Substitutions in a minibinder against an Elusimicrobiota periplasmic divalent cation tolerance protein

The binder covered a patch formed by two helical stretches and the adjoining loops of a periplasmic divalent cation tolerance protein from Elusimicrobiota. The surface mixed charged side chains with nonpolar ones, and the 94-residue minibinder lay against it mainly through its β-strands. All structures and outcomes reported here were computed, and remain plausible predictions that no experiment has checked.

Target sequence: MNFLTVFVTVPNLKTANKITDIVLKNKLCACVSVLKNADSYYWWKNKITRSREALLIMKTSRKNFRKLEKQIKDVHPYEVPEIVSFKIDKASKDYLNWIKKYAG

Starting binder sequence: KLVVTLDADISDESELKPGDVKDIDKKVKLPNGKEVTVSAIVSKYSSGSYKAAIFVLGEPVAAKSITLKKKDAKGATVTVSIPDLDLEVTLKLK

Modelled complex:
Amino acid sequence: MNFLTVFVTVPNLKTANKITDIVLKNKLCACVSVLKNADSYYWWKNKITRSREALLIMKTSRKNFRKLEKQIKDVHPYEVPEIVSFKIDKASKDYLNWIKKYAG
Amino acid sequence: KLVVTLDADISDESELKPGDVKDIDKKVKLPNGKEVTVSAIVSKYSSGSYKAAIFVLGEPVAAKSITLKKKDAKGATVTVSIPDLDLEVTLKLK
């Protein structure tokens, strides 16, 4: 079974909290860590723009990714939200078993 | 069946930029006595269209969303049935 770390960027903490509730209550991931006060610099309308954002870091099983992505996109305010997964190459067995128990 | 109405004011387009949100919460008591928060997020896309998402916090109920063209968004009504909670939610875009 493959496990993922998923990064999601959101425009504010209220959005972060709502996404966190949805993905946990629907058992789409085992945990969400919220990193506040990110300064995002990006291209927008031919200008480099700065926004204060939050980063969500989620742990889940690979089989959940499509459902997780869909639920996030349904509530996410951005037209093209950052939802990027990374395969967990190595982790302790106990940690992976925990992810499987709550998101597997 | 409980019927909940949420209102989102999108009447001044200069205030709602692409990527901005109208974020609405309403606490309600379900027919079974449980208290939940019914939520909506209305977002404006770079194309000028709107996305309205309706969901319930604290419950394992999938969020529902609809995308509305700019010309159709003002005055629109979006209704979502949530039969697992004996709940219907209506979102009015003003």

In the starting model, binder Asp23 and Asp25 formed salt bridges with target Lys18. Binder Ala53 and Phe55 covered target Val75, while binder Val21 and Ser43 rested on target Pro77. Each round altered the incumbent, the best design up to that point, and was judged against it. All substitutions were in the binder.

Round 1 combined Ala53 to Glu, Phe55 to Ile and Ala62 to Leu. Carrying these, the binder was predicted to interact far more weakly than the starting design, and could not be placed reliably on the target. In strand 4, Ala53 had touched target Val75, and Phe55 had covered target Lys18, Ile22 and Val75, whereas Ala62 in strand 5 had made only marginal contact. Burying a carboxylate against valine may have been costly, although the substitutions were not separated.

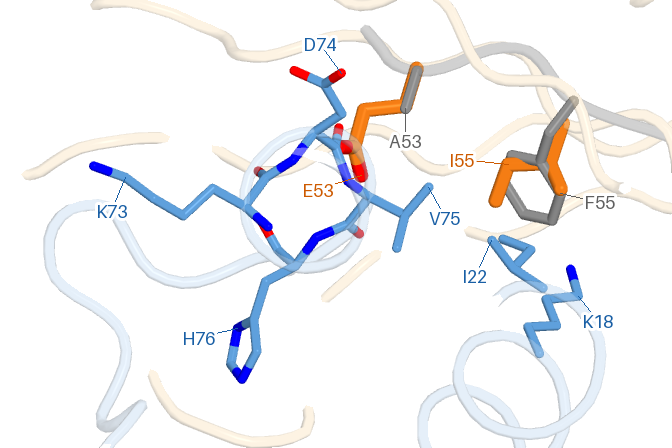
Phe55 to Ile and Ala53 to Glu, overlaid on the earlier pose near target Lys18, Ile22 and Val75, with old side chains gray, new ones orange and target residues blue. These views use one predicted model apiece and draw its polar contacts as dashes; the description keeps to bonds found in a majority of the models.

Round 2 introduced Val21 to Trp, Leu57 to Met and Pro60 to Asp. The prediction was that together they strengthened binding, and this variant became the incumbent. Val21 in strand 2 had reached only target Pro77, but tryptophan also lay against Pro11 and Tyr78. Met57 kept the leucine's contacts with target Lys18 and Asp21, and loop residue 60 lost its faint contact. An indole stacks well on proline and tyrosine rings, making Trp21 a plausible but unproven source of the gain.

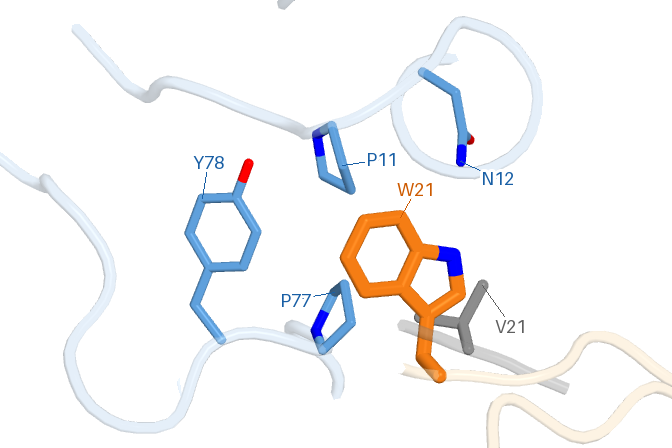
Val21 to Trp beside target Pro11, Asn12, Pro77 and Tyr78.

Round 3 paired Asp20 to Val with Trp21 to Val. The variant's affinity was estimated to be far below the incumbent's, and no dependable pose emerged. Asp20 had made no lasting target contact, so loss of the indole's packing was an obvious suspect. The starting design had docked with Val21, however, so the neighbouring substitution may also have mattered.

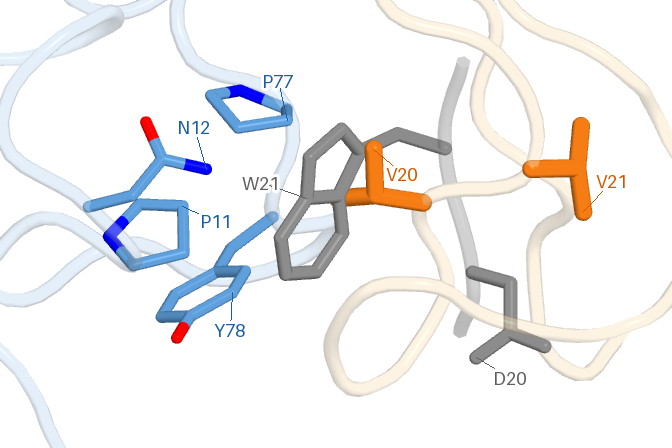
Trp21 to Val and Asp20 to Val, with target Pro11, Pro77 and Tyr78.

Round 4 made Phe55 to Met and Ala63 to Tyr. With both, the binder formed a much stronger modelled interaction, and the pair was carried forward. Ala63 in strand 5 had only grazed the target, whereas tyrosine lay across target Gln71, Asp74 and Val75 and hydrogen bonded to Asp74. Met55 touched target Ile22 and Val75, where phenylalanine had touched Lys18 and Val75. Binder Asp23 also gained a salt bridge to target Lys14. The ring probably filled vacant space while the flexible methionine adapted to the nonpolar surface beside it.

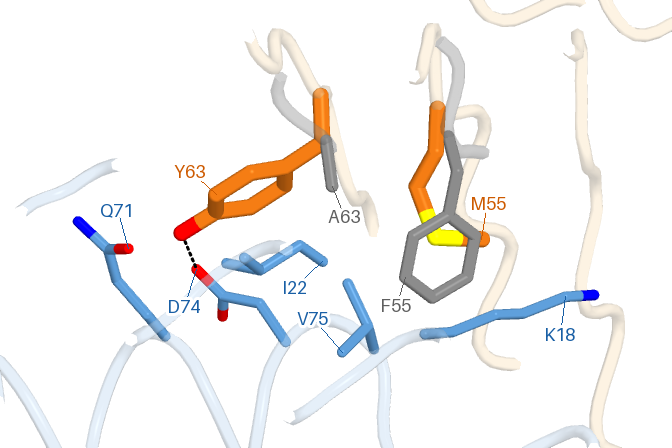
Ala63 to Tyr and Phe55 to Met against target Lys18, Ile22, Gln71, Asp74 and Val75.

Round 5 tested Asp25 to Gln alone. This was expected to weaken binding greatly, and the binder's position became uncertain. Asp25 in strand 2 had formed salt bridges with target Lys14 and Lys18. A neutral amide can accept hydrogen bonds but cannot balance lysine's charge, which suggested that this pairing helped anchor the complex.

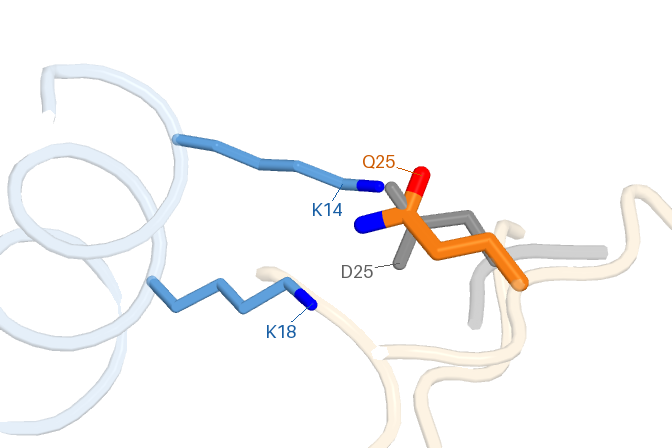
Asp25 to Gln, overlaid on the earlier pose beside target Lys14 and Lys18.

Round 6 returned Tyr63 to Ala. Estimated affinity fell far below that of the incumbent. The tyrosine's packing and its hydrogen bond to target Asp74 gave way to slight contact with target Ile22 and Val75, and binder Ala53 also lost touch with Val75. This isolated position 63 as an important contributor, apparently because a methyl group left the helix surface uncovered.

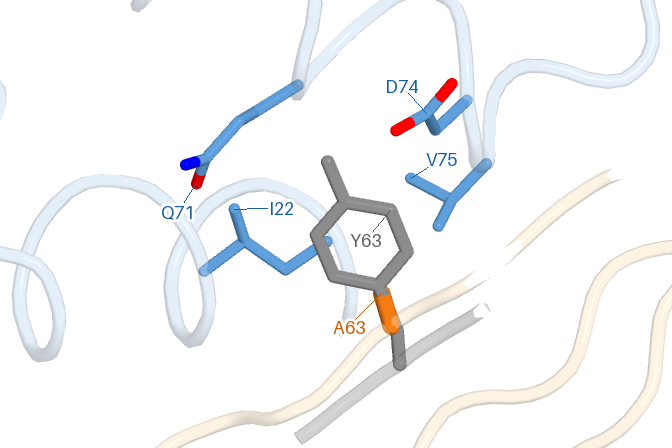
Tyr63 to Ala facing target Ile22, Gln71, Asp74 and Val75.

Round 7 combined Met55 to Phe with Thr90 to Val. The resulting interaction was computed to be much weaker than the incumbent's. Phenylalanine kept the methionine's contacts with target Ile22 and Val75 and added Lys18, but binder Ser39 lost its hydrogen bond to that lysine and binder Ala53 left Val75. Position 90 in strand 7 made no persistent target contact with either side chain, so any part it played was unexplained.

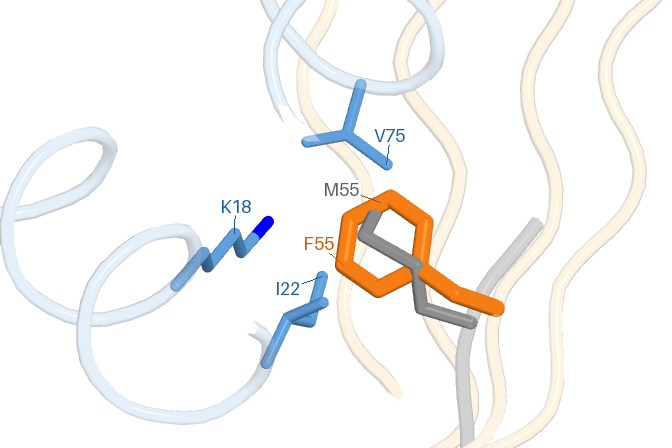
Met55 to Phe among target Lys18, Ile22 and Val75.

Round 8 brought together Met55 to Phe, Ser65 to Ala and Thr67 to Ile. The set was predicted to weaken binding. Phe55 again reached target Lys18, and the bond from binder Ser39 again disappeared. In strand 5, Ala65 still touched target Asp74 but lacked the hydroxyl that had bonded to its backbone, while position 67 stayed clear of the target. Either lost hydrogen bond could have contributed.

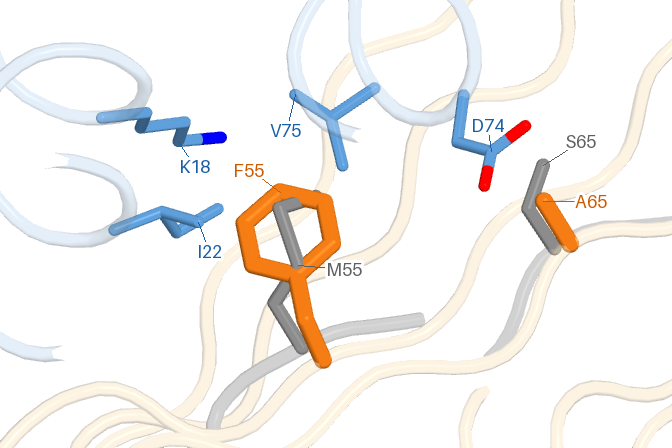
Met55 to Phe and Ser65 to Ala, with target Lys18, Ile22, Asp74 and Val75.

Round 9 examined Met55 to Phe by itself. The variant's affinity was estimated to be lower than the incumbent's. The ring contacted target Lys18 and Val75 instead of Ile22 and Val75, and binder Ser39 once more lost its bond to Lys18. Methionine was therefore favored in its own right, perhaps because a rigid ring disturbed the lysine's position.

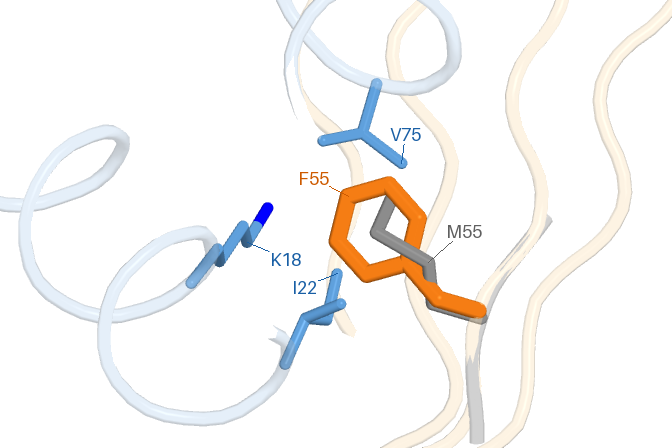
The single substitution Met55 to Phe near target Lys18, Ile22 and Val75.

Round 10 paired Met55 to Phe with Thr67 to Ile. Carrying these, the binder formed a weaker predicted interaction than the incumbent. Phe55 now touched only target Lys18, giving up Ile22 and Val75, and Ile67 made no regular contact. The bond between binder Ser39 and target Lys18 was missing, as in the preceding phenylalanine variants.

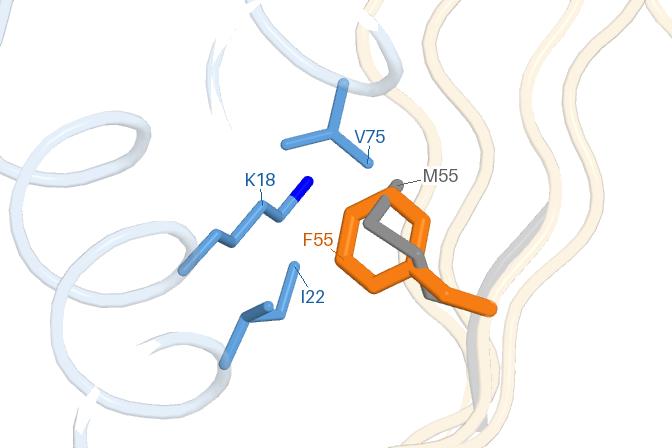
Met55 to Phe in the round 10 variant, with target Lys18, Ile22 and Val75.

Round 11 changed Gly58 to Met, in the loop after strand 4. Binding was expected to weaken sharply. The residue kept its backbone hydrogen bond to target Lys25, but the new side chain added no contact. Elsewhere, binder Asp23 lost its salt bridge to target Lys14, binder Ser39 its bond to target Lys18, and binder Val61 its packing on target Asp21. Glycine permits backbone angles that other residues resist, so the loop may have been strained.

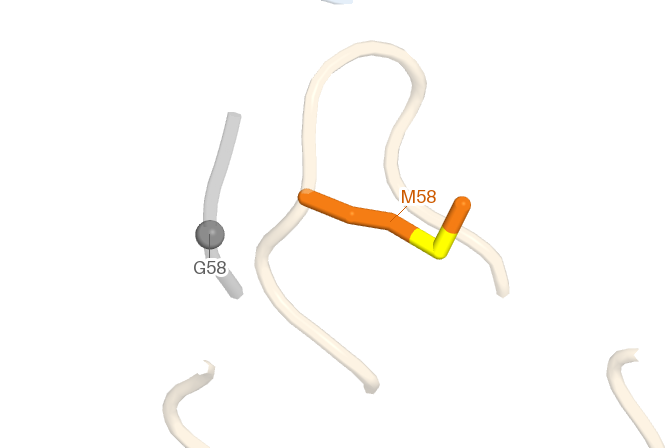
Gly58 to Met, with no target residue near enough to be drawn.

Round 12 tested Tyr63 to His. Estimated affinity was close to that of the incumbent, which was retained. Histidine lost the hydrogen bond to target Asp74 but still covered Gln71, Asp74 and Val75, and also reached Ile22. Coverage by an aromatic ring thus appeared to matter more than the tyrosine hydroxyl.

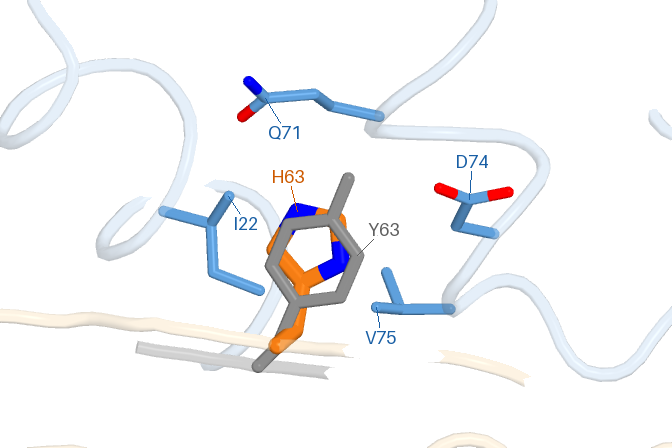
Tyr63 to His against target Ile22, Gln71, Asp74 and Val75.

Round 13 changed Gly58 to Leu. With leucine, the modelled interaction was far weaker than the incumbent's. The backbone bond to target Lys25 persisted and binder Val61 gained one to target Asn26, but binder Ser39 lost its bond to target Lys18. As with methionine, the side chain found no partner, consistent with a loop shape that depended on glycine.

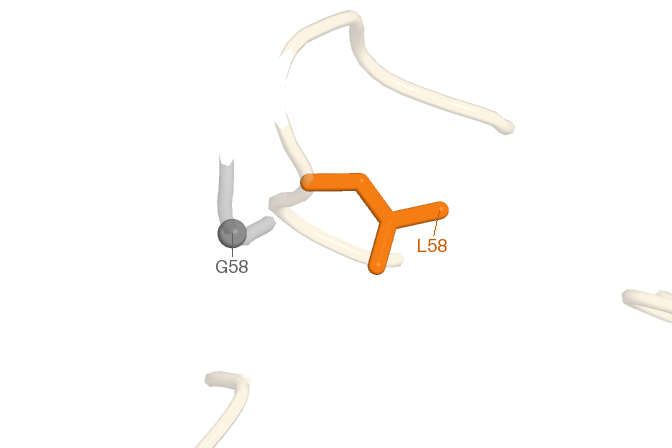
Gly58 to Leu, with no target residue within drawing range.

Round 14 combined Asp23 to Gln, Ile41 to Glu and Tyr63 to Gln. The prediction was a large loss of binding strength. Gln23 traded salt bridges with target Lys14 and Lys18 for a hydrogen bond to Thr15. Glu41 in strand 3 still touched target Pro77, but placed a charge against that nonpolar ring. Gln63 bonded to target Asp74 and the Gln71 backbone and touched Ile22, yet no longer covered Val75. Each change was a credible liability, and none could be singled out.

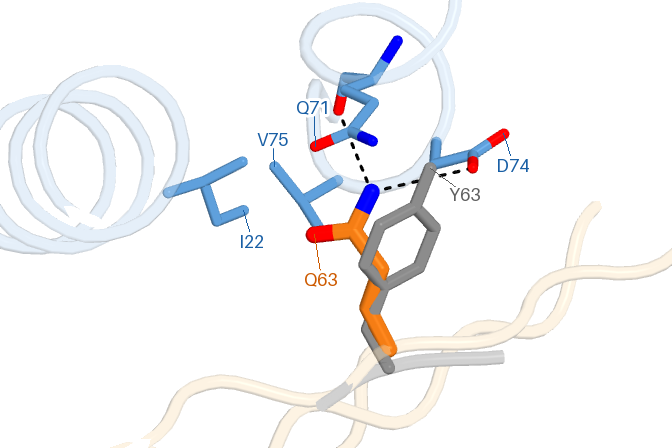
Tyr63 to Gln beside target Ile22, Gln71, Asp74 and Val75.

Round 15 tested Ser47 to Arg, in the loop after strand 3. Affinity was estimated to be about equal to the incumbent's, and the substitution was not kept. Serine had brushed target Glu79, but arginine made no sustained contact despite its complementary charge. It probably remained exposed to solvent.

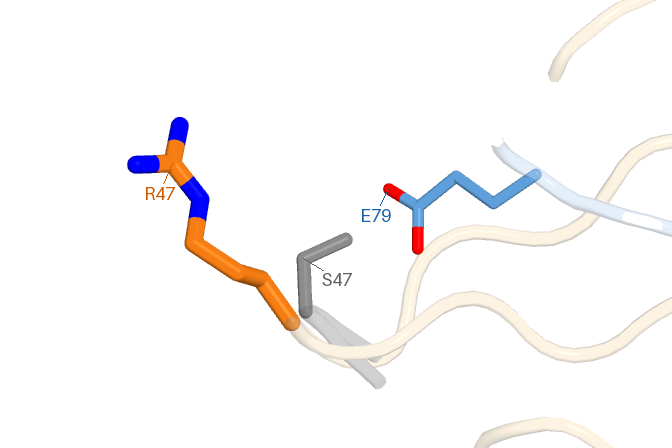
Ser47 to Arg near target Glu79.

Round 16 made Thr67 to Ile alone. Carrying it, the binder was predicted to interact more strongly, and this variant became the incumbent. Neither side chain held a contact with the target. Binder Ser46 gained a hydrogen bond to target Glu79, and binder Lys51 exchanged packing on target Asp74 for a bond to its backbone, but both shifts had also appeared in round 12 without benefit. Isoleucine may have steadied strand 5, though the contacts did not explain the gain.

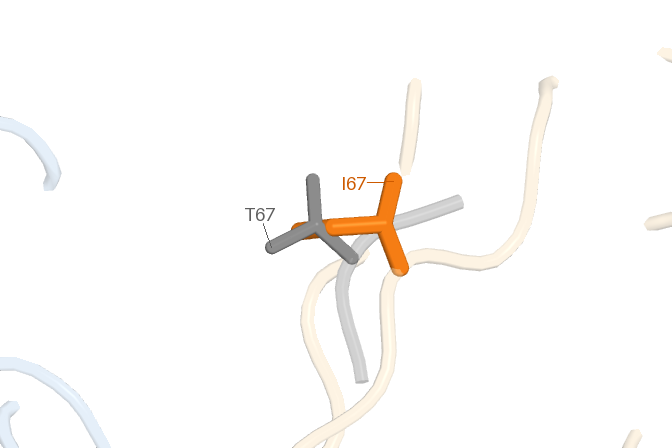
Thr67 to Ile, with no target residue close enough to appear.

The round 16 variant was the best overall, with a confidently modelled interface and predicted binding far stronger than at the start. It carried Val21 to Trp, Phe55 to Met, Leu57 to Met, Pro60 to Asp, Ala63 to Tyr and Thr67 to Ile.

Final binder sequence: KLVVTLDADISDESELKPGDWKDIDKKVKLPNGKEVTVSAIVSKYSSGSYKAAIMVMGEDVAYKSIILKKKDAKGATVTVSIPDLDLEVTLKLK

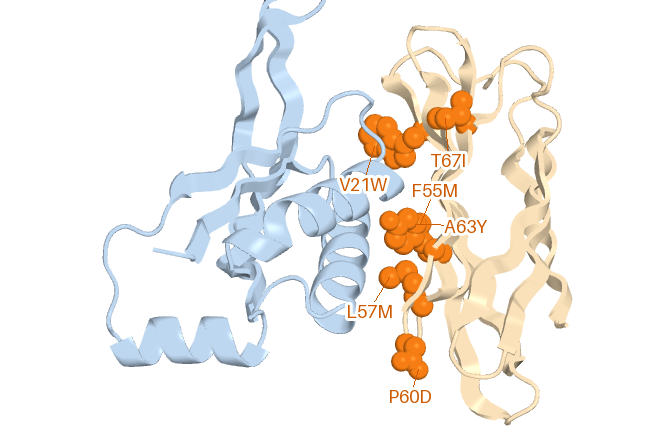
The final complex, with the target pale blue, the binder pale orange and side chains that differ from the start as orange spheres.

Overall, the predictions favored negative charge facing target Lys14 and Lys18, supplied by binder Asp25 and Asp23, although only Asp25 was tested alone. Over the target surface around Ile22, Asp74 and Val75, they favored a flexible methionine at binder position 55 and an aromatic ring, tyrosine or histidine, at 63. Binder Trp21 suited target Pro11, Pro77 and Tyr78, on evidence from combined substitutions only. Binder Ser39, Ser46, Lys51 and Ser65 supplied supporting hydrogen bonds, and Gly58 and Ile67 seemed to act through the binder's own shape. The predictions argued against neutralizing Asp25, restoring Phe55 or Ala63, and placing bulky residues at 58. More tentatively, they disfavored carboxylates at binder positions 41 and 53, which faced the nonpolar target residues Pro77 and Val75.